# Reshaping a nanobody against an Actinocatenispora SPOR domain protein

The target, a SPOR domain-containing protein from Actinocatenispora, or one domain of it: MTVVRGWWNGQDDPVRRQQVVIHERSGRWRVDHLGPRESYEYVSCADPRQADAEAARFLARGTGWRPLT

The starting nanobody: QVQLVEYGGGSVQAGGYLRLSCVASGSTDPILSYGWYRQAPGKERELVASITLFGITSYADSVKGRFTISRDNAKNTVYLQMNSLKPEDTAVYYCAALDLSDNPQRYWGQGTQVTVSS

A model of the two together, with the target as the first chain:
């Protein structure tokens, strides 16, 4: 897995901490959301444009996003 | 497929310290997140601390400032340094890992007992 881009919301409280990361491996794209209380979702994407769109949807669930990379 | 084994549990007096470790094996994909959970008798399991692949940590309010989570990706190991232990920290501590595979799953260890006497 290669990290393309990532964000976290700056919260160190497990109830509120969120992280969104776009991954690429062998031409396959994926967006992972690690949310409150270690909740987890991911979306497989066909290309980087779809990955950007899916990441934006996860980012809309929170505020205060800071880049990981 | 991922197996987790916890080490370092035991008995200690209040004000003491312990260091837990958890070794992950059986996966070729990275671990996205490790978590330490604990469960005391008659209580629900609670998240104590977590650390992501990117080093982002979180701590329950009850342990913040006393416990430190860390990970060594080369050894597939996560640690919990527990300082200034209190009787209310007495619980079975479980390691959990969320893999970063094409079909991600959360795996759990068998748990290690931590007992803090006053």
């Amino acid at each position: 897995m290669t990290v393309v881009r990532g964000w976290w919301n700056g919260q160190d409280d497990p109830v509120r901490r969120q992280q969104v990361v776009i991954h690429e491996r062998s031409g396959r794209w994926r967006v992972d959301h690690l949310g409150p209380r270690e909740s987890y979702e991911y979306v497989s994407c066909a290309d980087p444009r779809q990955a950007d769109a899916e990441a934006a949807r996860f980012l809309a669930r929170g505020t205060g996003w800071r880049p990981l990379t | 497929q991922v197996q987790l084994v916890e080490y370092g549990g035991g008995s200690v007096q209040a004000g003491g310290y312990l260091r837990l470790s958890c070794v992950a094996s059986g996966s070729t994909d990275p671990i996205l997140s490790y978590g330490w959970y604990r469960q005391a008798p008659g209580k629900e399991r609670e998240l104590v601390a977590s650390i992501t692949l990117f080093g982002i940590t979180s701590y329950a309010d009850s342990v913040k400032g006393r416990f430190t989570i860390s990970r060594d990706n080369a050894k597939n190991t996560v640690y919990l340094q527990m300082n200034s232990l209190k009787p209310e920290d007495t619980a079975v501590y479980y390691c959990a890992a969320l893999d970063l595979s094409d079909n991600p799953q959360r795996y759990w260890g068998q748990g290690t007992q931590v007992t803090v006497s006053s």

The site is a face of strands and neighboring loops on the target, with greasy residues such as Val3, Trp8 and Leu68 among charged ones such as Arg17, Arg25 and Glu38. The nanobody meets it with all three CDR loops and some framework. Numbering runs sequentially along each chain, not by an antibody scheme.

Every structure and binding effect here is a computed prediction, and none is measured. Each step makes two swaps in the binder and is compared with the parent, the best design so far.

Step 1. Ser33 to Glu in CDR1, and Ser58 to Ile in CDR2. Ser33 hydrogen-bonds to the target's Glu38, and Ser58 rests on its Pro14. With these swaps, predicted binding improves, and both carry forward. Glu33 forms a salt bridge with the target's Arg17, while Ile58 spreads across its Asp12, Asp13, Pro14 and Arg17. Either the charge pair or the broader packing could outweigh the hydrogen bonds that the binder's Ser50 loses.

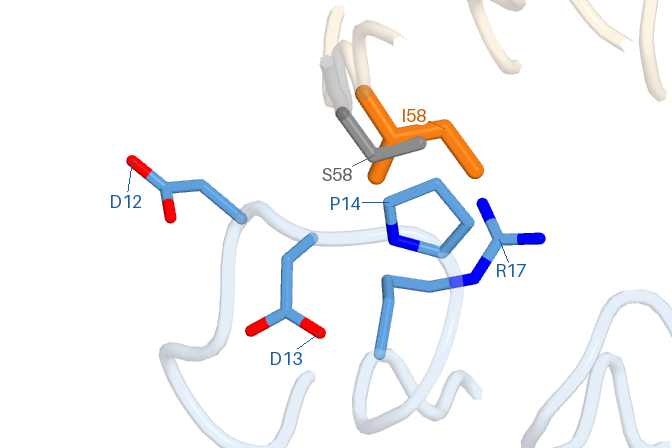
Ser58 to Ile beside the target's Asp12, Pro14 and Arg17, with the old side chain gray, the new one orange and target residues blue. Throughout, dashed lines are the polar contacts of just the one model drawn; some don't hold up in repeat predictions, and the text doesn't count them.

Step 2. Leu98 to Asp and Asp102 to Leu, both in CDR3. Leu98 lies against the target's Tyr40, and Asp102 pairs with its Arg25 and Arg28. The pair seems to hurt predicted binding badly. No reliable pose emerges, but each swap reverses the local chemistry, putting charge at a greasy contact and grease beside arginines.

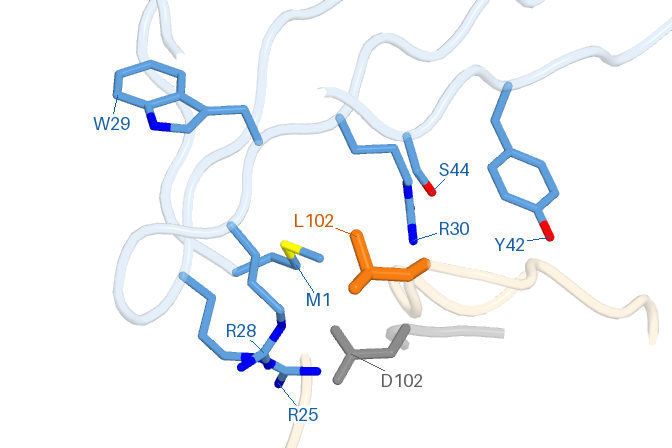
Asp102 to Leu, overlaid on the parent's pose near the target's Arg25, Arg28 and Arg30.

Step 3. Thr52 to Leu in CDR2, and Arg106 to Asn in CDR3. Thr52 touches and hydrogen-bonds to the target's Gln19, while Arg106 by now only grazes its Glu38 and Tyr40. Modelled engagement improves, making this the new parent. The pose shifts: Leu52 settles against the target's Trp8 and Leu68, and the binder's Glu33 takes up a hydrogen bond to Gln19. Asn106 makes little contact, so the new hydrophobic packing is the likelier cause, though the swaps are not tested apart.

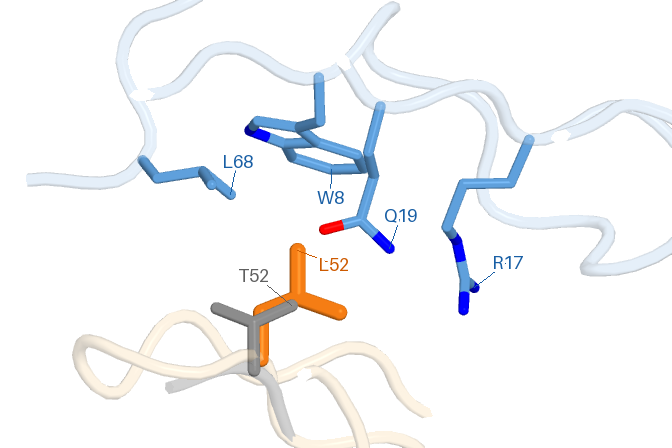
Thr52 to Leu among the target's Trp8, Gln19 and Leu68, with the old binder overlaid on the new pose.

Step 4. Glu33 to Tyr and Asp102 to Leu. Glu33 holds the target's Arg17 and Gln19, while Asp102 has a salt bridge to its Arg25 and a backbone hydrogen bond with its Arg30. Relative to the parent, this is expected to bind far worse. The complex cannot be placed with confidence, plausibly because two charge pairs go at once.

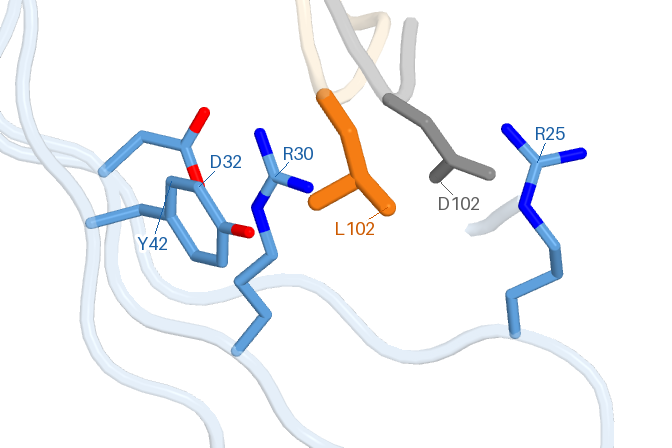
Asp102 to Leu, overlaid on the parent's pose near the target's Arg25 and Arg30.

Step 5. Glu33 to Asp, and Phe54 to Asp in CDR2. Glu33 reaches the target's Arg17 and Gln19, and Phe54 covers its Val3, Leu68 and Thr69. The prediction is strongly unfavorable. With no dependable pose, we can only infer that a carboxylate suits that greasy patch poorly, or that the shorter Asp33 falls short of its partners.

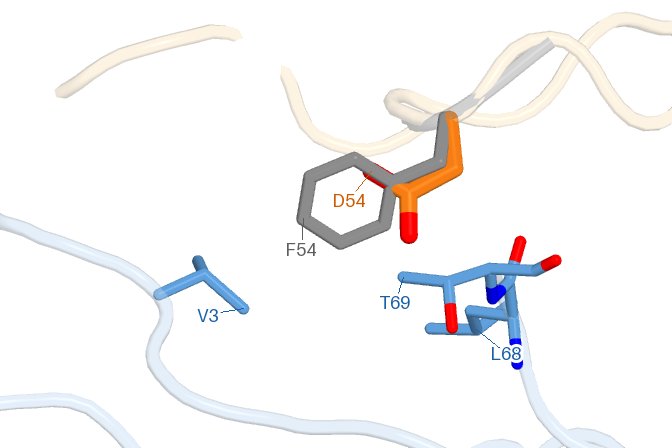
Phe54 to Asp, overlaid on the parent's pose beside the target's Val3, Leu68 and Thr69.

Step 6. Ser50 to Gln and Phe54 to Ala, both in CDR2. Ser50 hydrogen-bonds to the target's Arg17, and Phe54 sits on its Val3, Leu68 and Thr69. With these swaps, predicted binding weakens sharply. Gln50 keeps the hydrogen bond, but Ala54 only brushes Leu68. Losing the ring's broad nonpolar surface is the likelier problem.

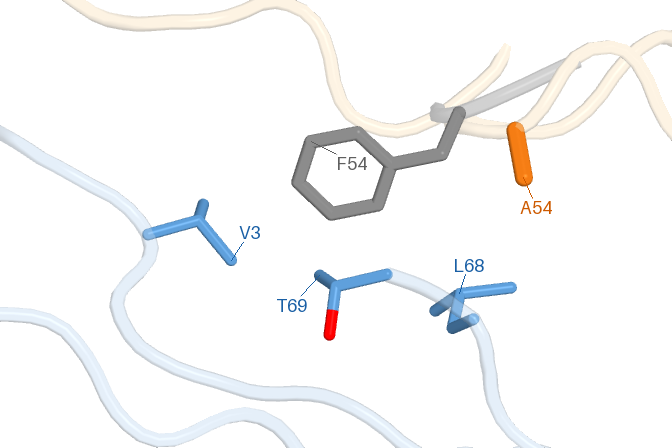
Phe54 to Ala beside the target's Val3, Leu68 and Thr69.

Step 7. Leu32 to Gln in CDR1, and Asn106 to Ala. Leu32 nestles against the target's Gln19 and Leu34, while Asn106 scarcely reaches its Glu38. In the model, this seems to hurt binding a great deal. The pose is uncertain, but since Asn106 has little to lose, suspicion falls on the polar amide replacing a packed leucine.

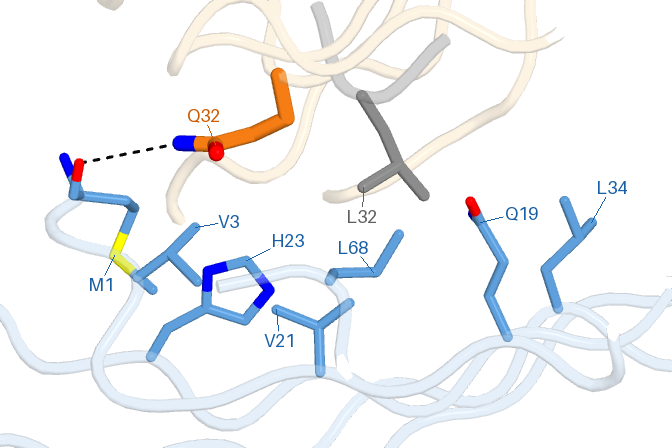
Leu32 to Gln near the target's Gln19, Val21 and Leu34.

Step 8. Ser50 to Val and Ile58 to Leu. Ser50 bonds to the target's Arg17, and Ile58 now leans on its Trp8 and Asp12. Computed engagement is greatly reduced. No convincing pose appears. Valine has no hydroxyl to offer Arg17, and leucine branches differently from isoleucine, so either could be responsible.

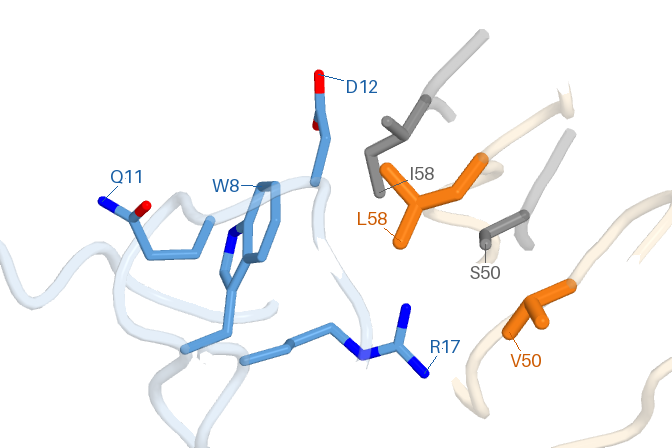
Ile58 to Leu and Ser50 to Val near the target's Trp8, Asp12 and Arg17.

Step 9. Leu32 to Trp, and Leu100 to Trp in CDR3. Leu32 contacts the target's Gln19 and Leu34, and Leu100 its Met1, Val21 and His23. This variant is predicted to bind far worse than the parent. It finds no trustworthy pose, perhaps because two bulky indoles crowd spaces that fit leucines.

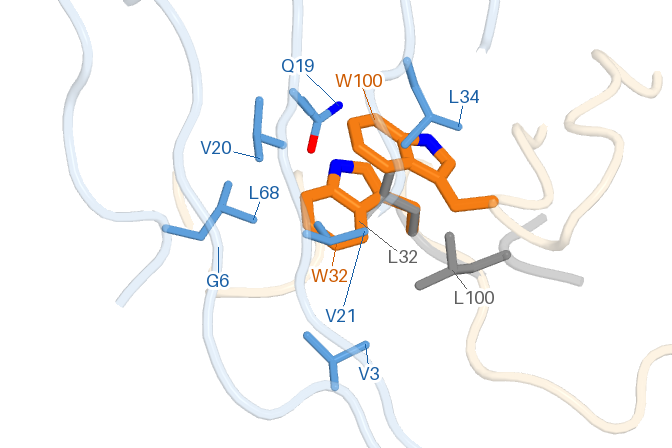
Leu100 to Trp and Leu32 to Trp, overlaid on the parent's pose near the target's Gln19, Val21 and Leu34.

Step 10. Leu52 to Ile and Asp102 to Leu. Leu52 presses on the target's Trp8 and Leu68, and Asp102 engages its Arg25 and Arg30. The computed effect is strongly unfavorable. Ile52 comes away from Trp8 and only skims its neighbors. Leu102 keeps the backbone bond with Arg30 but cannot form the salt bridge. Both losses may count.

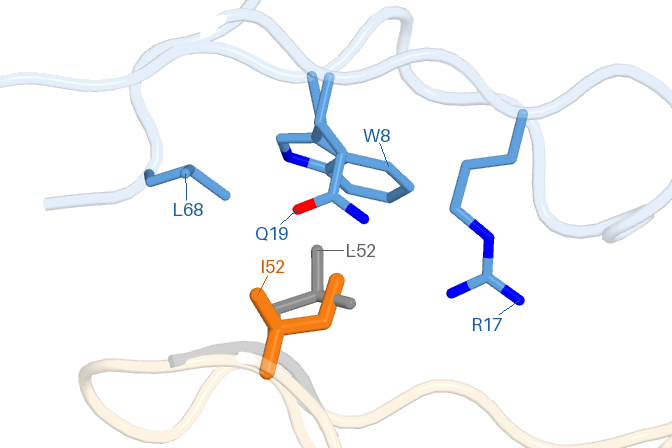
Leu52 to Ile among the target's Trp8, Gln19 and Leu68.

Step 11. Ile58 to Asn, and Pro104 to Ile in CDR3. Ile58 touches the target's Trp8 and Asp12, and Pro104 lies on its Leu34 and Tyr40. With these swaps, expected binding drops steeply. The pose is unresolved. Asparagine offers Trp8 less nonpolar surface, and removing proline may loosen the CDR3 loop.

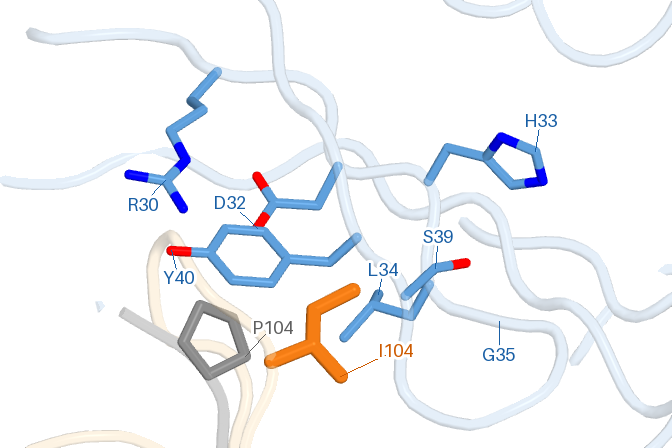
Pro104 to Ile, overlaid on the parent's pose near the target's Asp32, Leu34 and Tyr40.

Step 12. Leu100 to Phe and Asn103 to His, both in CDR3. Leu100 meets the target's Met1, Val21 and His23, while Asn103 hardly touches its Tyr40. The pair looks very harmful to predicted binding. Yet Phe100 keeps those contacts and adds the target's Val3 and Asp32, and His103 stays peripheral. Elsewhere, the binder's Ser50 and Glu33 each lose a contact with the target's Arg17, so the larger ring may unsettle the fit.

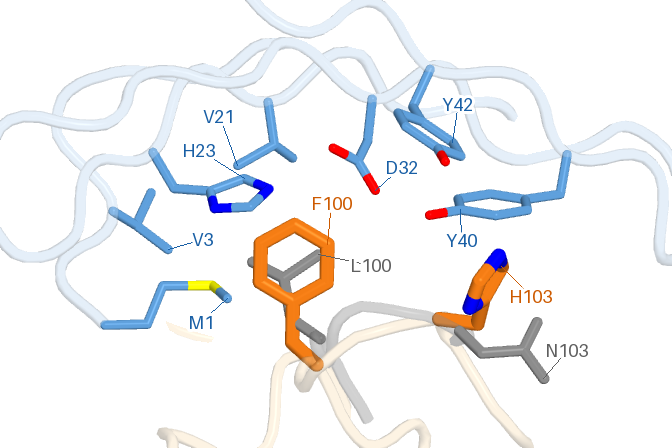
Leu100 to Phe and Asn103 to His near the target's Met1, Val21, His23 and Tyr40.

Step 13. Ile58 to Val and Pro104 to Ser. Ile58 rests on the target's Trp8 and Asp12, and Pro104 on its Leu34 and Tyr40. Modelled engagement falls far below the parent's. Val58 keeps both partners, while Ser104 stays on Tyr40 and trades Leu34 for a hydrogen bond to the target's Asp32. The contacts hardly explain so large a drop, though proline's rigidity may be missed.

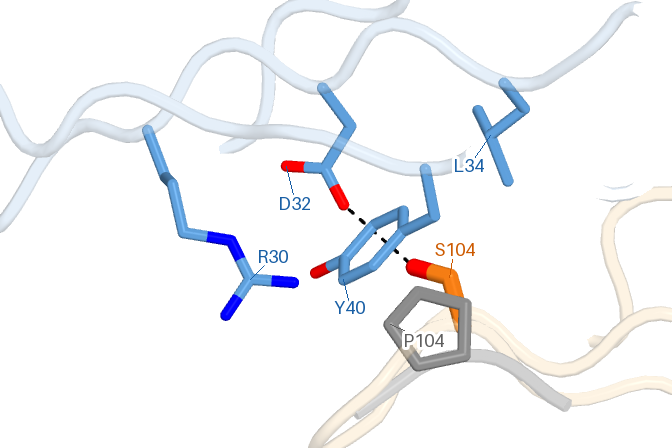
Pro104 to Ser near the target's Asp32, Leu34 and Tyr40.

Step 14. Leu98 to Lys and Asp102 to Ser. Leu98 now contacts the target's Leu34, and Asp102 its Arg25 and Arg30. Relative to the parent, the model says this probably binds worse. Both new side chains make only glancing contact, and the binder's Leu100 lets go of the target's Met1 and His23. Losing an acid and adding a base likely suits this arginine-bearing surface poorly.

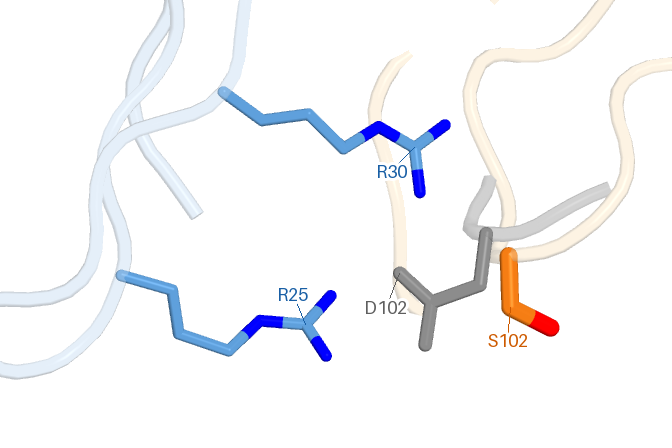
Asp102 to Ser near the target's Arg25 and Arg30.

Step 15. Glu33 to Tyr and Ile58 to Ala. Glu33 bonds to the target's Arg17 and Gln19, and Ile58 lies against its Trp8 and Asp12. The forecast for binding is very unfavorable. No pose is credible, which fits with removing both a salt bridge and most of a packing side chain.

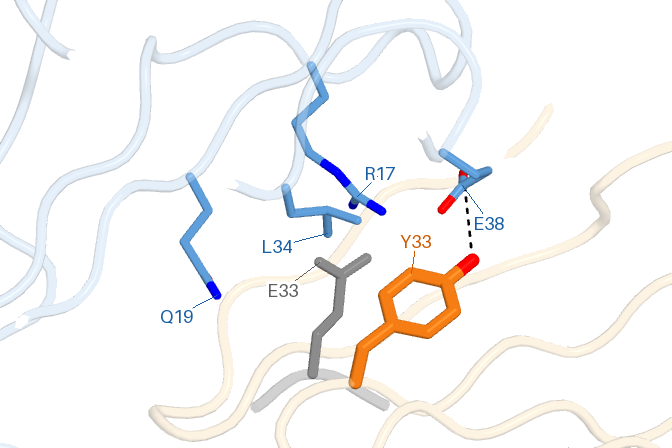
Glu33 to Tyr near the target's Arg17, Gln19 and Glu38.

Step 16. Phe54 to Leu and Ile56 to Leu, both in CDR2. Phe54 covers the target's Val3, Leu68 and Thr69, and Ile56 touches its Trp8 and Leu68. With these swaps, predicted binding weakens severely. The model settles on no firm pose. Both replacements are hydrophobic, which suggests that shape matters here too.

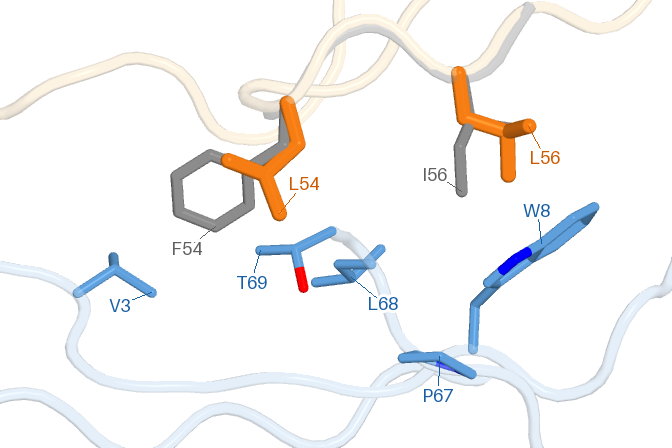
Phe54 to Leu and Ile56 to Leu, overlaid on the parent's pose near the target's Val3, Trp8 and Leu68.

Step 17. Asp29 to Tyr in CDR1, and Ile56 to Leu. Asp29 forms a salt bridge with the target's Arg25, and Ile56 spans its Trp8 and Leu68. The pair seems to cost a lot of predicted binding. Tyr29 rests on the target's Met1 instead of pairing with Arg25, and Leu56 keeps Trp8 but loses Leu68. Either loss could contribute.

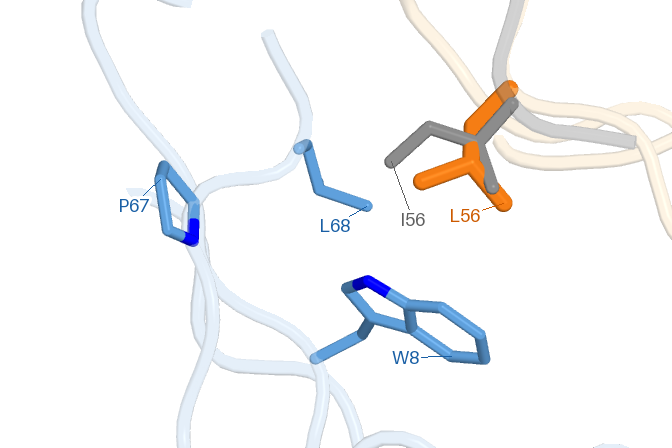
Ile56 to Leu beside the target's Trp8, Pro67 and Leu68.

Step 18. Leu53 to Ile in CDR2, and Ser101 to Gly in CDR3. Leu53 sits on the target's Val3, while Ser101 only grazes its Met1, Arg30 and Asp32. Computed engagement improves, and both swaps join the parent. Ile53 stays on Val3, Gly101 makes a backbone hydrogen bond with Arg30, and the binder's Leu100 gains the target's Asp32. Glycine's flexibility may help the loop settle, though Ile53 could share the credit.

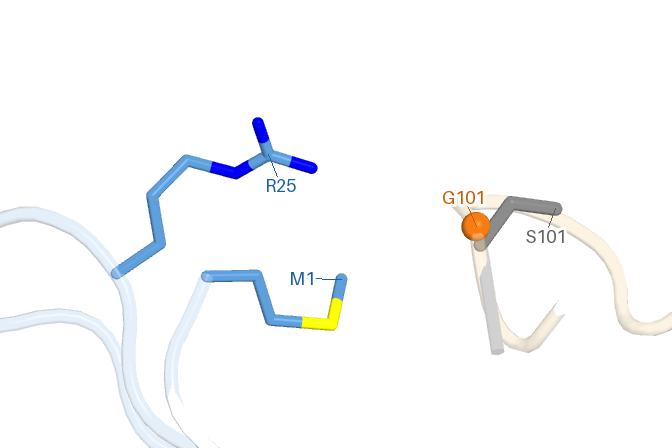
Ser101 to Gly near the target's Met1 and Arg25.

Step 19. Leu52 to Ile and Asn106 to Trp. Leu52 lies on the target's Trp8 and Leu68, and Asn106 is at the fringe of its Glu38. This is expected to bind worse than the parent. Ile52 keeps both partners and adds the target's Gln19, while Trp106 packs against Glu38. The binder's Leu32 and Leu100 each lose a contact, but the contacts give no clear explanation.

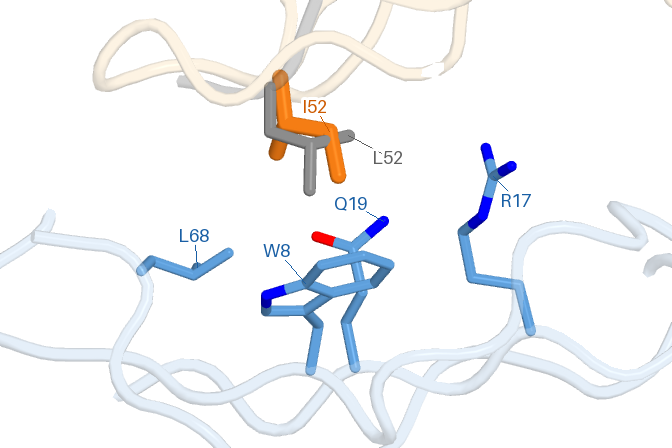
Leu52 to Ile near the target's Trp8, Arg17, Gln19 and Leu68.

The best design comes from step 18 and carries Glu33, Leu52, Ile53, Ile58, Gly101 and Asn106. It has a confidently modelled interface and is predicted to bind far better than the start.

Its sequence: QVQLVEYGGGSVQAGGYLRLSCVASGSTDPILEYGWYRQAPGKERELVASILIFGITIYADSVKGRFTISRDNAKNTVYLQMNSLKPEDTAVYYCAALDLGDNPQNYWGQGTQVTVSS

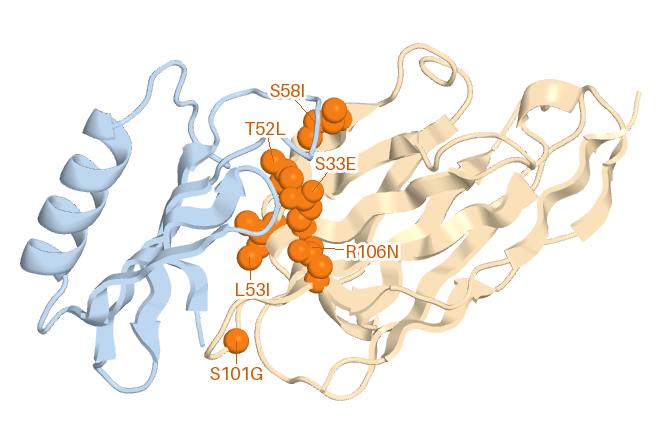
The final complex, with the target pale blue, the binder pale orange and side chains that differ from the start as orange spheres.

What does this target want? Since every swap came in a pair, the lessons for single positions are inferences. The predictions favor a closely fitted hydrophobic CDR2, with Leu52, Ile53, Phe54, Ile56 and Ile58 covering the target's Val3, Trp8 and Leu68. They also favor medium-sized nonpolar residues, the binder's Leu32, Leu100 and Pro104, across the target's Val21, His23, Leu34 and Tyr40.

Around that packing, they favor acids facing the target's arginines: Glu33 at Arg17, supported by a hydrogen bond from Ser50, and Asp29 at Arg25. The binder's Gly101 and Asp102 make backbone hydrogen bonds with the target's Arg30. Asp102 no longer shows its salt bridge in the final model, but every variant replacing it fares worse.

The predictions argue against removing those acids, putting polar or tiny side chains at the packing positions, and adding large rings at binder positions 32 and 100. Even trades between leucine and isoleucine need checking, since similar chemistry does not guarantee the same fit.